# Changing a nanobody against 4a-hydroxytetrahydrobiopterin dehydratase

The target was a bacterial 4a-hydroxytetrahydrobiopterin dehydratase: MWKEEDNRLKRTFKFNDFQEAFAFMTRVAFLAESHNHHPNWSNVYNTVIIELTTHDTGNLITEKDRKLAAAIDAI

The starting nanobody, numbered sequentially along the chain, was: QVQLVESGGGLVQAGGSLRLSCAASGITFSDYRMAWYRQDPGKQRALVARIGIYGYTDYDDSVKGRFTISRDNAKNTVHLQMNSLKPEDTAVYYCNAVRYDKPRPYWGQGTQVTVSS

Co-folded model of the target and the binder:
């Protein structure tokens, strides 16, 4: 589930291995580009942390963040 | 035609277990994120658990540690193992399938779970 903290939507995903985590990130990358809205994210081995916020509003959560979060949840 | 068929619901005493199953047809099952939702009378459907195409899982906080979602792509099924059931778990449970690049989710007809005290 996405959590709202520090004016961003944050979620941690854990996978069985790096290959599954990387495949997931690749699909997220295509979604982000199609939405013209890109996450701040990190990956260590099987763990992916994604943070969503809208920079041009002074780093507040907007509908762009919620739409991308919903699209990521459908992966 | 897409079809999701739930089974495994029923009446059980508090503390008991049930295993819900959802059989999918008419889709390429491995491309779909699967989920279980519940519906209480007069309320919107609420997410209980979901499992992505790459194996990540999410649970509502009220079921964490008691429910386990799993999928079998070879059999086109998703399951919800429901342990330590409480009367508050009583609801209609729905199977849900979505594909991230398609606008419309698919839903089953639901299966009733009733937990008596």

All structures and effects on binding were predicted by computer rather than measured.

1. The first candidate changed glycine 55 to arginine in the binder's CDR2 loop, where the glycine had no lasting contact with the target. Predicted binding was essentially unchanged, so the starting sequence remained the working design. Arg55 only grazed the target's Asn16 and Glu20, probably too lightly for its charge to matter.

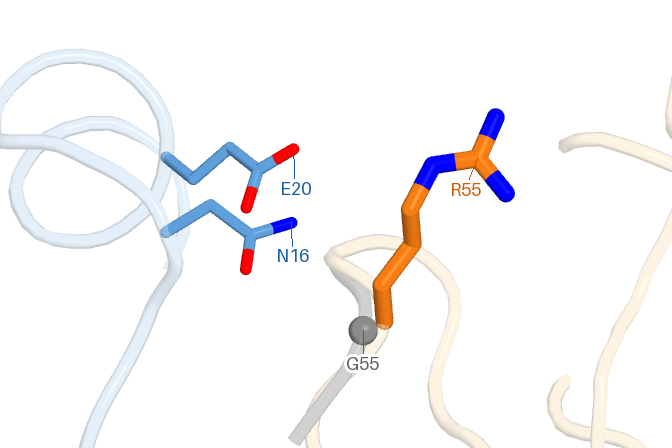
Glycine 55 to arginine, with the old residue in gray, the new one in orange, and the target's Asn16 and Glu20 in blue. The close-ups each come from a single predicted structure, whose polar contacts are dashed; the text follows the consensus of the predictions, so the two can differ.

2. Glycine 52 to asparagine altered a CDR2 residue that brushed Ile75, at the end of the target chain. The modelled interface deteriorated, and the glycine stayed. No reliable binding pose emerged, so the contacts offered no explanation.

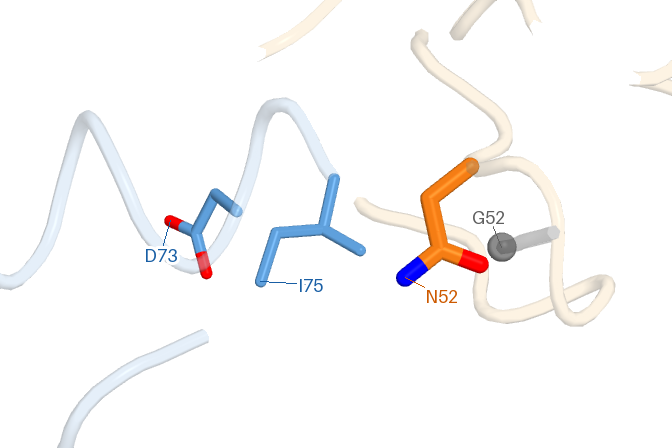
Glycine 52 to asparagine, beside the target's Asp73 and Ile75.

3. Arginine 50 to proline replaced a CDR2 side chain that formed a salt bridge with the target's Asp73 but also lay near its Arg11. The change was predicted to boost binding and entered the working design. Pro50 made only faint contact with the target's Met1 and Arg11, and the binder's Tyr56 lost its hydrogen bond to the Asp73 backbone. Relief of the repulsion between the arginines may have outweighed the lost bonds.

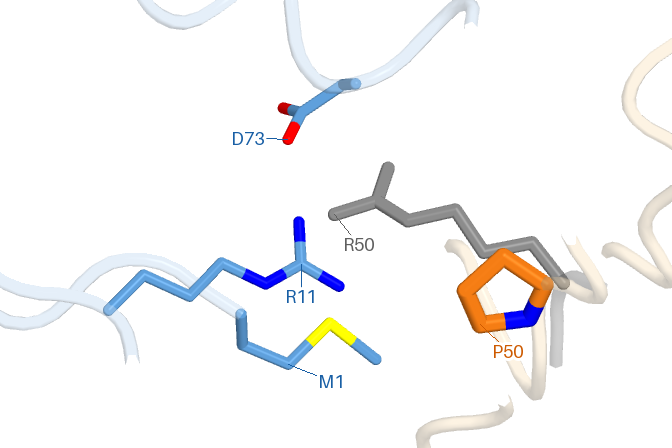
Arginine 50 to proline, with the target's Met1, Arg11 and Asp73.

4. Next came tyrosine 54 to aspartate, also in CDR2. The tyrosine nestled against the target's Phe15, Ala23, Phe24 and Ile75 and hydrogen-bonded to its Arg27. This candidate was expected to reduce affinity sharply and was dropped. It could not be placed with confidence, plausibly because a short, charged side chain suits such a hydrophobic patch poorly.

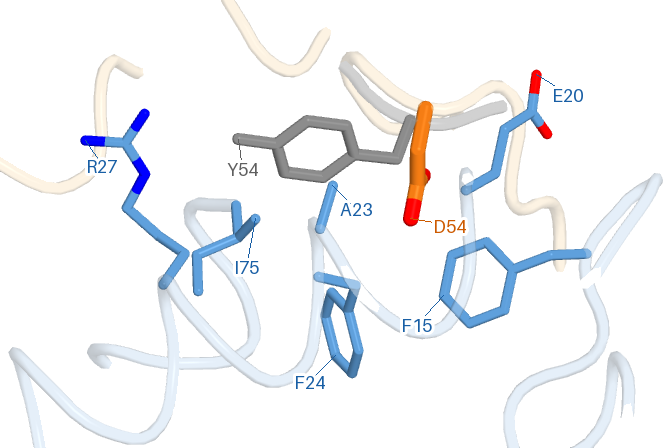
Tyrosine 54 to aspartate, overlaid on the earlier pose with the target's Phe15, Glu20, Ala23, Phe24, Arg27 and Ile75.

5. This candidate combined tyrosine 54 to phenylalanine, tyrosine 59 to phenylalanine and tyrosine 100 to glycine. In CDR2, Tyr54 covered the hydrophobic patch and Tyr59 skimmed the target's Met1. In CDR3, Tyr100 lay against the target's Arg27, Leu31 and Ala74, hydrogen-bonding to the arginine. The modelled interface deteriorated badly, and nothing was kept. The pose was uncertain; losing the hydrogen bonds to Arg27 or the bulk of Tyr100 could have contributed.

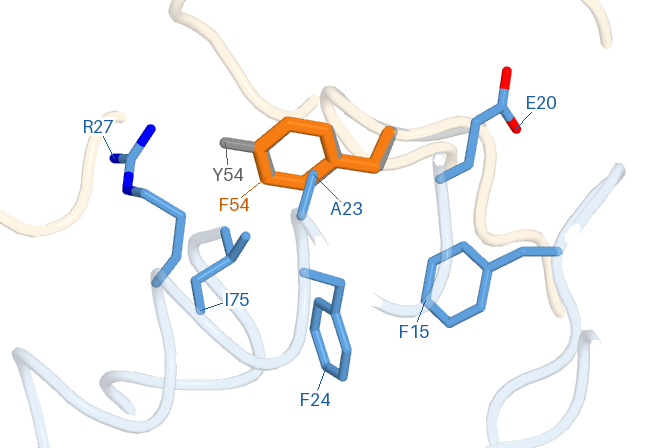
Tyrosine 54 to phenylalanine, among the target's Phe15, Glu20, Ala23, Phe24, Arg27 and Ile75.

6. Tyrosine 54 to phenylalanine was then tried with aspartate 58 to glycine and valine 98 to glutamine. While Tyr54 sat on its patch, Asp58 in CDR2 held the target's Arg11 by a salt bridge and its Met1 backbone by a hydrogen bond. Val98 in CDR3 rested on the target's Ala74. The set was predicted to diminish binding greatly and was discarded. No dependable pose showed why, though the missing salt bridge was one possible cause.

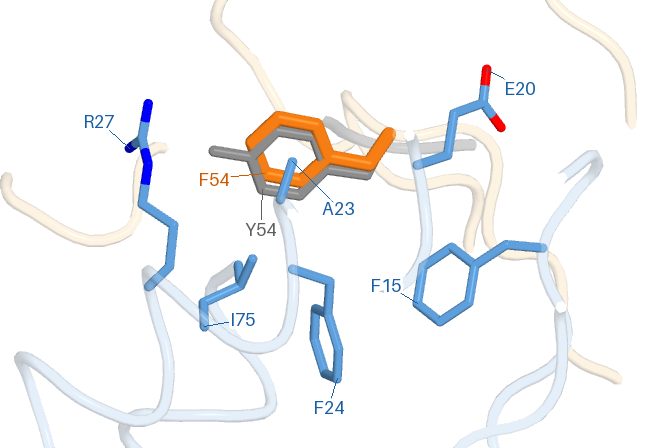
Tyrosine 54 to phenylalanine in this candidate, with the target's Phe15, Glu20, Ala23, Phe24, Arg27 and Ile75.

7. In CDR1, arginine 33 to methionine replaced a residue that hydrogen-bonded to the backbone of the target's Asp73 and leaned on its Ala74 and Ile75. The change was expected to reduce affinity, so Arg33 stayed. The new contacts were unclear, but methionine's inability to donate that hydrogen bond may have mattered.

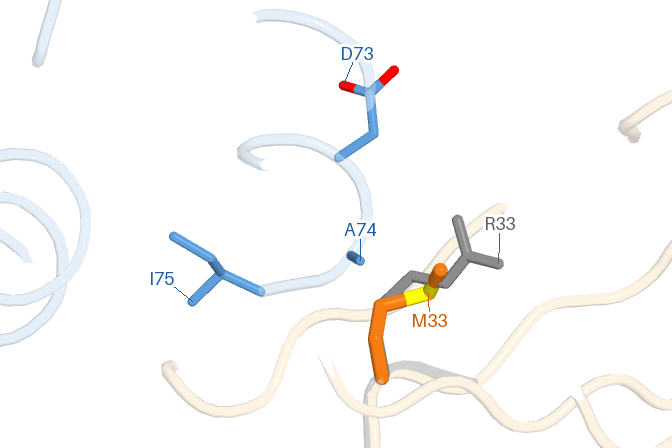
Arginine 33 to methionine, beside the target's Asp73, Ala74 and Ile75.

8. Tyrosine 56 to arginine exchanged a CDR2 ring that lay against the target's Phe13 and Phe15. The modelled interface deteriorated markedly, and the change was set aside. There was no trustworthy pose, but a long, positive side chain may have been unwelcome near those phenylalanines and the target's Arg11.

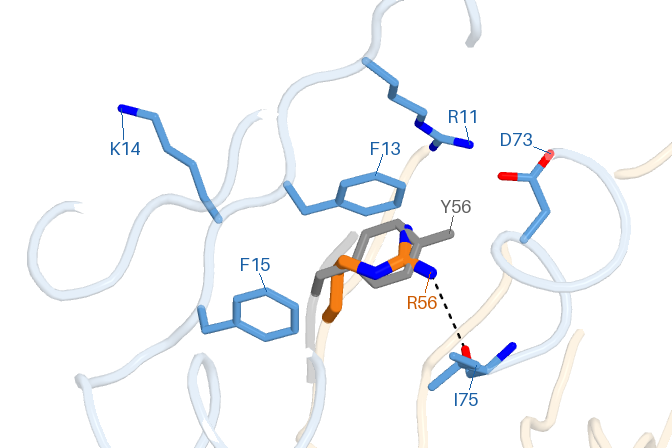
Tyrosine 56 to arginine, with the target's Arg11, Phe13, Lys14, Phe15, Asp73 and Ile75.

9. Arginine 33 to valine revisited the CDR1 contact with the target's Asp73, Ala74 and Ile75. Predicted to diminish binding severely, it was not kept. The pose was again unresolved. Valine lacks both arginine's hydrogen-bonding group and its reach, which might explain why it fared worse than methionine.

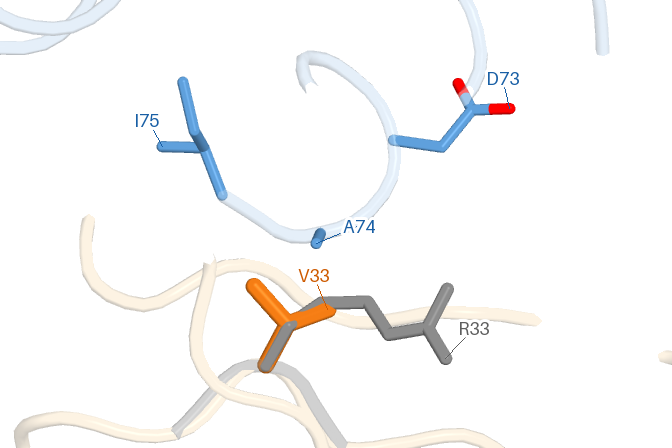
Arginine 33 to valine, overlaid on the earlier pose with the target's Asp73, Ala74 and Ile75.

10. Isoleucine 53 to aspartate changed a CDR2 residue that pressed against the target's Ile75. This was expected to reduce affinity substantially, and the isoleucine remained. Although no clear pose formed, the likely cost was putting a charge where hydrophobic side chains had met.

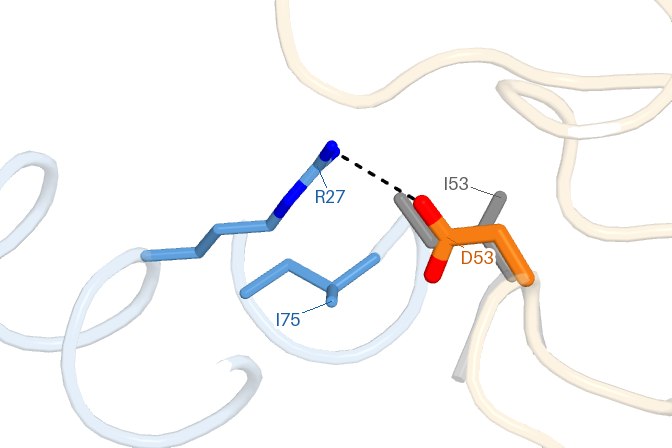
Isoleucine 53 to aspartate, near the target's Arg27 and Ile75.

11. Arginine 33 to asparagine, tyrosine 56 to threonine and aspartate 58 to leucine came together. On the target, the arginine had touched Asp73 through Ile75, the tyrosine Phe13 and Phe15, and the aspartate Met1 and Arg11. The modelled interface deteriorated steeply, leaving the working design as it was. The candidate had no settled pose. Losing the polar bonds of the binder's Arg33 and Asp58 was a plausible cause, but no single change could be blamed.

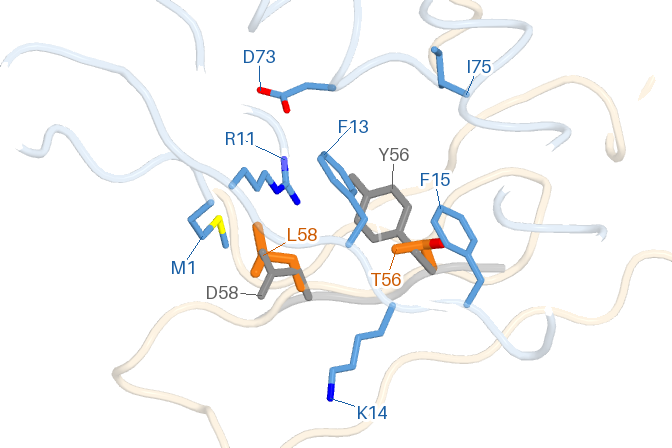
Tyrosine 56 to threonine and aspartate 58 to leucine, overlaid on the earlier pose with the target's Met1, Arg11, Phe13, Lys14, Phe15, Asp73 and Ile75.

12. Tyrosine 56 to serine was paired with tyrosine 100 to isoleucine. The first ring had contacted the target's Phe13 and Phe15, the second its Arg27, Leu31 and Ala74. Together they were expected to enhance affinity, and both were carried forward. Ser56 still touched Phe15, while Ile100 gave up Arg27 and lay against the target's Leu31, Ala71, Ala74 and Ile75. The binder's Ile53 gained a backbone hydrogen bond with Ile75, and its Tyr54 traded packing against Ile75 for Arg27. Its Arg33 lost the Asp73 bond and the Ile75 contact. Isoleucine may have fitted this aliphatic, largely helical surface better, though neither change was tested alone.

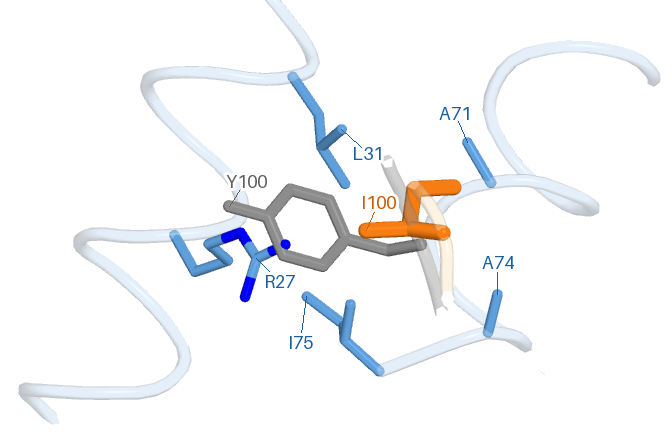
Tyrosine 100 to isoleucine, among the target's Arg27, Leu31, Ala71, Ala74 and Ile75.

13. The next candidate joined glycine 52 to asparagine with glycine 55 to histidine and, in CDR3, lysine 102 to leucine. Gly52 had brushed the target's Ile75, and the others had no stable contact. The modelled interface improved, and this became the working design. His55 hydrogen-bonded to the target's Glu20, Asn52 grazed its Phe15, Phe24 and Ile75, and Leu102 found no steady partner. The binder's Ser56 gained a hydrogen bond to the target's Lys14 backbone. Ile75 regained contact with the binder's Arg33 and Tyr54 but lost Ile100 and the backbone bond with Ile53, while Arg33 left the target's Ala74. The new hydrogen bonds may have helped. Since Asn52 alone had been unfavorable earlier, its effect either depended on its surroundings or was outweighed here.

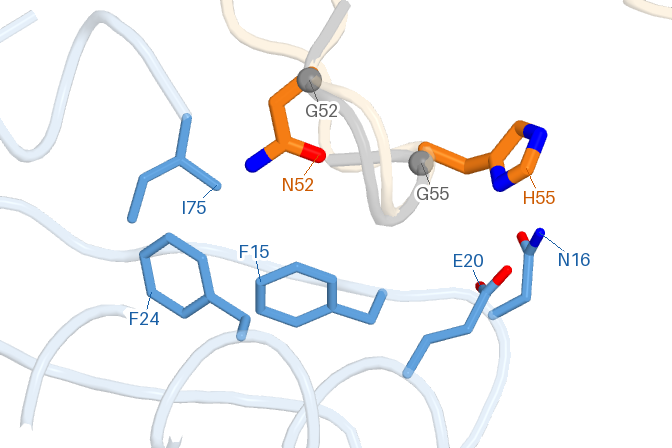
Glycine 55 to histidine and glycine 52 to asparagine, with the target's Phe15, Asn16, Glu20, Phe24 and Ile75.

14. Tyrosine 59 to leucine altered the CDR2 residue that skimmed the target's Met1. It was predicted to diminish binding and was left out. Leu59 touched Met1 just as lightly, and the binder's His55 gained packing against the target's Glu20, so the contacts did not explain the result.

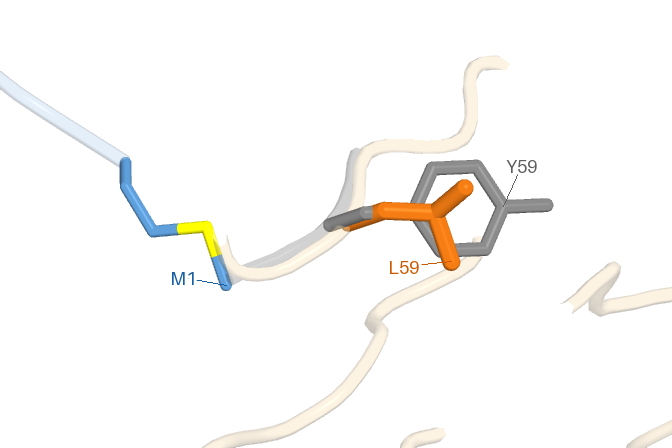
Tyrosine 59 to leucine, beside the target's Met1.

15. Proline 50 to arginine accompanied tyrosine 54 to phenylalanine and aspartate 58 to lysine. Pro50 had lightly touched the target's Met1 and Arg11, Asp58 had bonded to both, and Tyr54 had covered the target's hydrophobic patch and Arg27. The combination was expected to reduce affinity greatly and was rejected. No pose was reliable, but placing two positive side chains near Arg11 probably replaced attraction with repulsion.

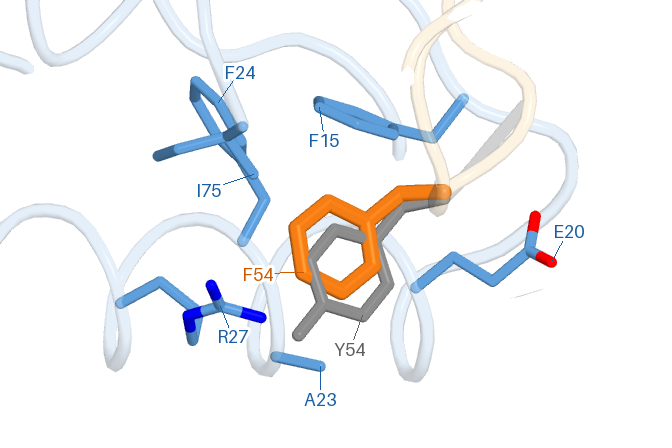
Tyrosine 54 to phenylalanine, overlaid on the earlier pose with the target's Phe15, Glu20, Ala23, Phe24, Arg27 and Ile75.

16. Serine 56 to glycine removed a CDR2 side chain at a position that touched the target's Phe15 and hydrogen-bonded to its Lys14 backbone. The change was predicted to boost binding and was adopted. Gly56 only brushed those residues, but the binder's Thr57 formed a backbone-to-backbone hydrogen bond with Lys14, and its His55 settled against the target's Glu20. Glycine's small size and flexibility may have let the binder's backbone pair with the target's strand.

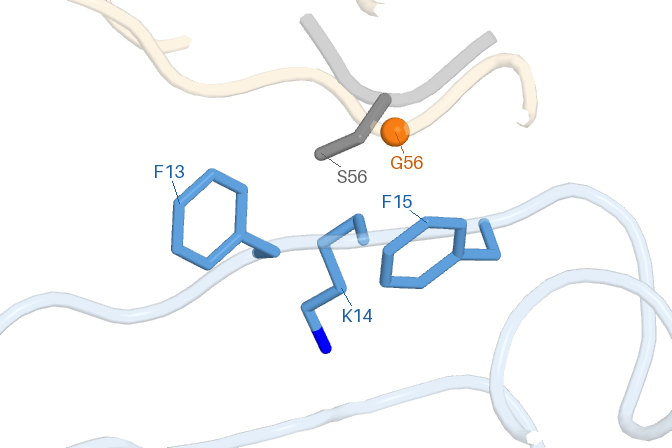
Serine 56 to glycine, alongside the target's Phe13, Lys14 and Phe15.

That candidate was the best overall, with a confidently modelled interface that was greatly improved over the start. It carried Pro50, Asn52, His55, Gly56, Ile100 and Leu102.

Its sequence was: QVQLVESGGGLVQAGGSLRLSCAASGITFSDYRMAWYRQDPGKQRALVAPINIYHGTDYDDSVKGRFTISRDNAKNTVHLQMNSLKPEDTAVYYCNAVRIDLPRPYWGQGTQVTVSS

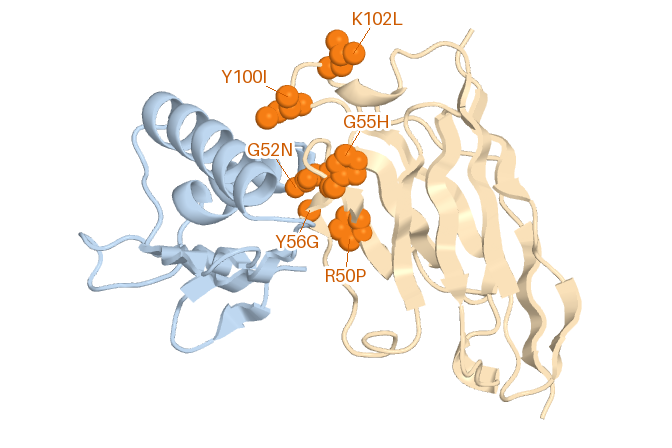
The final complex, with the target in pale blue, the binder in pale orange and the side chains that differ from the start as orange spheres.

The predictions favored a binder that covered the target's hydrophobic surface: Tyr54 on the target's Phe15, Ala23, Phe24 and Ile75, and aliphatic side chains at binder positions 53, 98 and 100 against its Ile75, Ala74 and Leu31. They also favored the binder's long Arg33 beside the end of the target chain.

Around that core, the preferred design paired its Asp58 with the target's Arg11 and Met1, and its His55 with the target's Glu20. Glycine at binder position 56 appeared to let Thr57 bond to the target's Lys14 backbone. From the framework, Leu47 touched the target's Met1 and Asp61 formed a salt bridge with its Lys3, though neither was varied.

The predictions argued against aspartate at binder positions 53 and 54, arginine at 50 and 56, methionine or valine at 33, and leucine at 59. Every candidate that replaced Asp58 or put phenylalanine at 54 also fared poorly, but always alongside other changes, so the case for keeping that acid and the Tyr54 hydroxyl was less direct.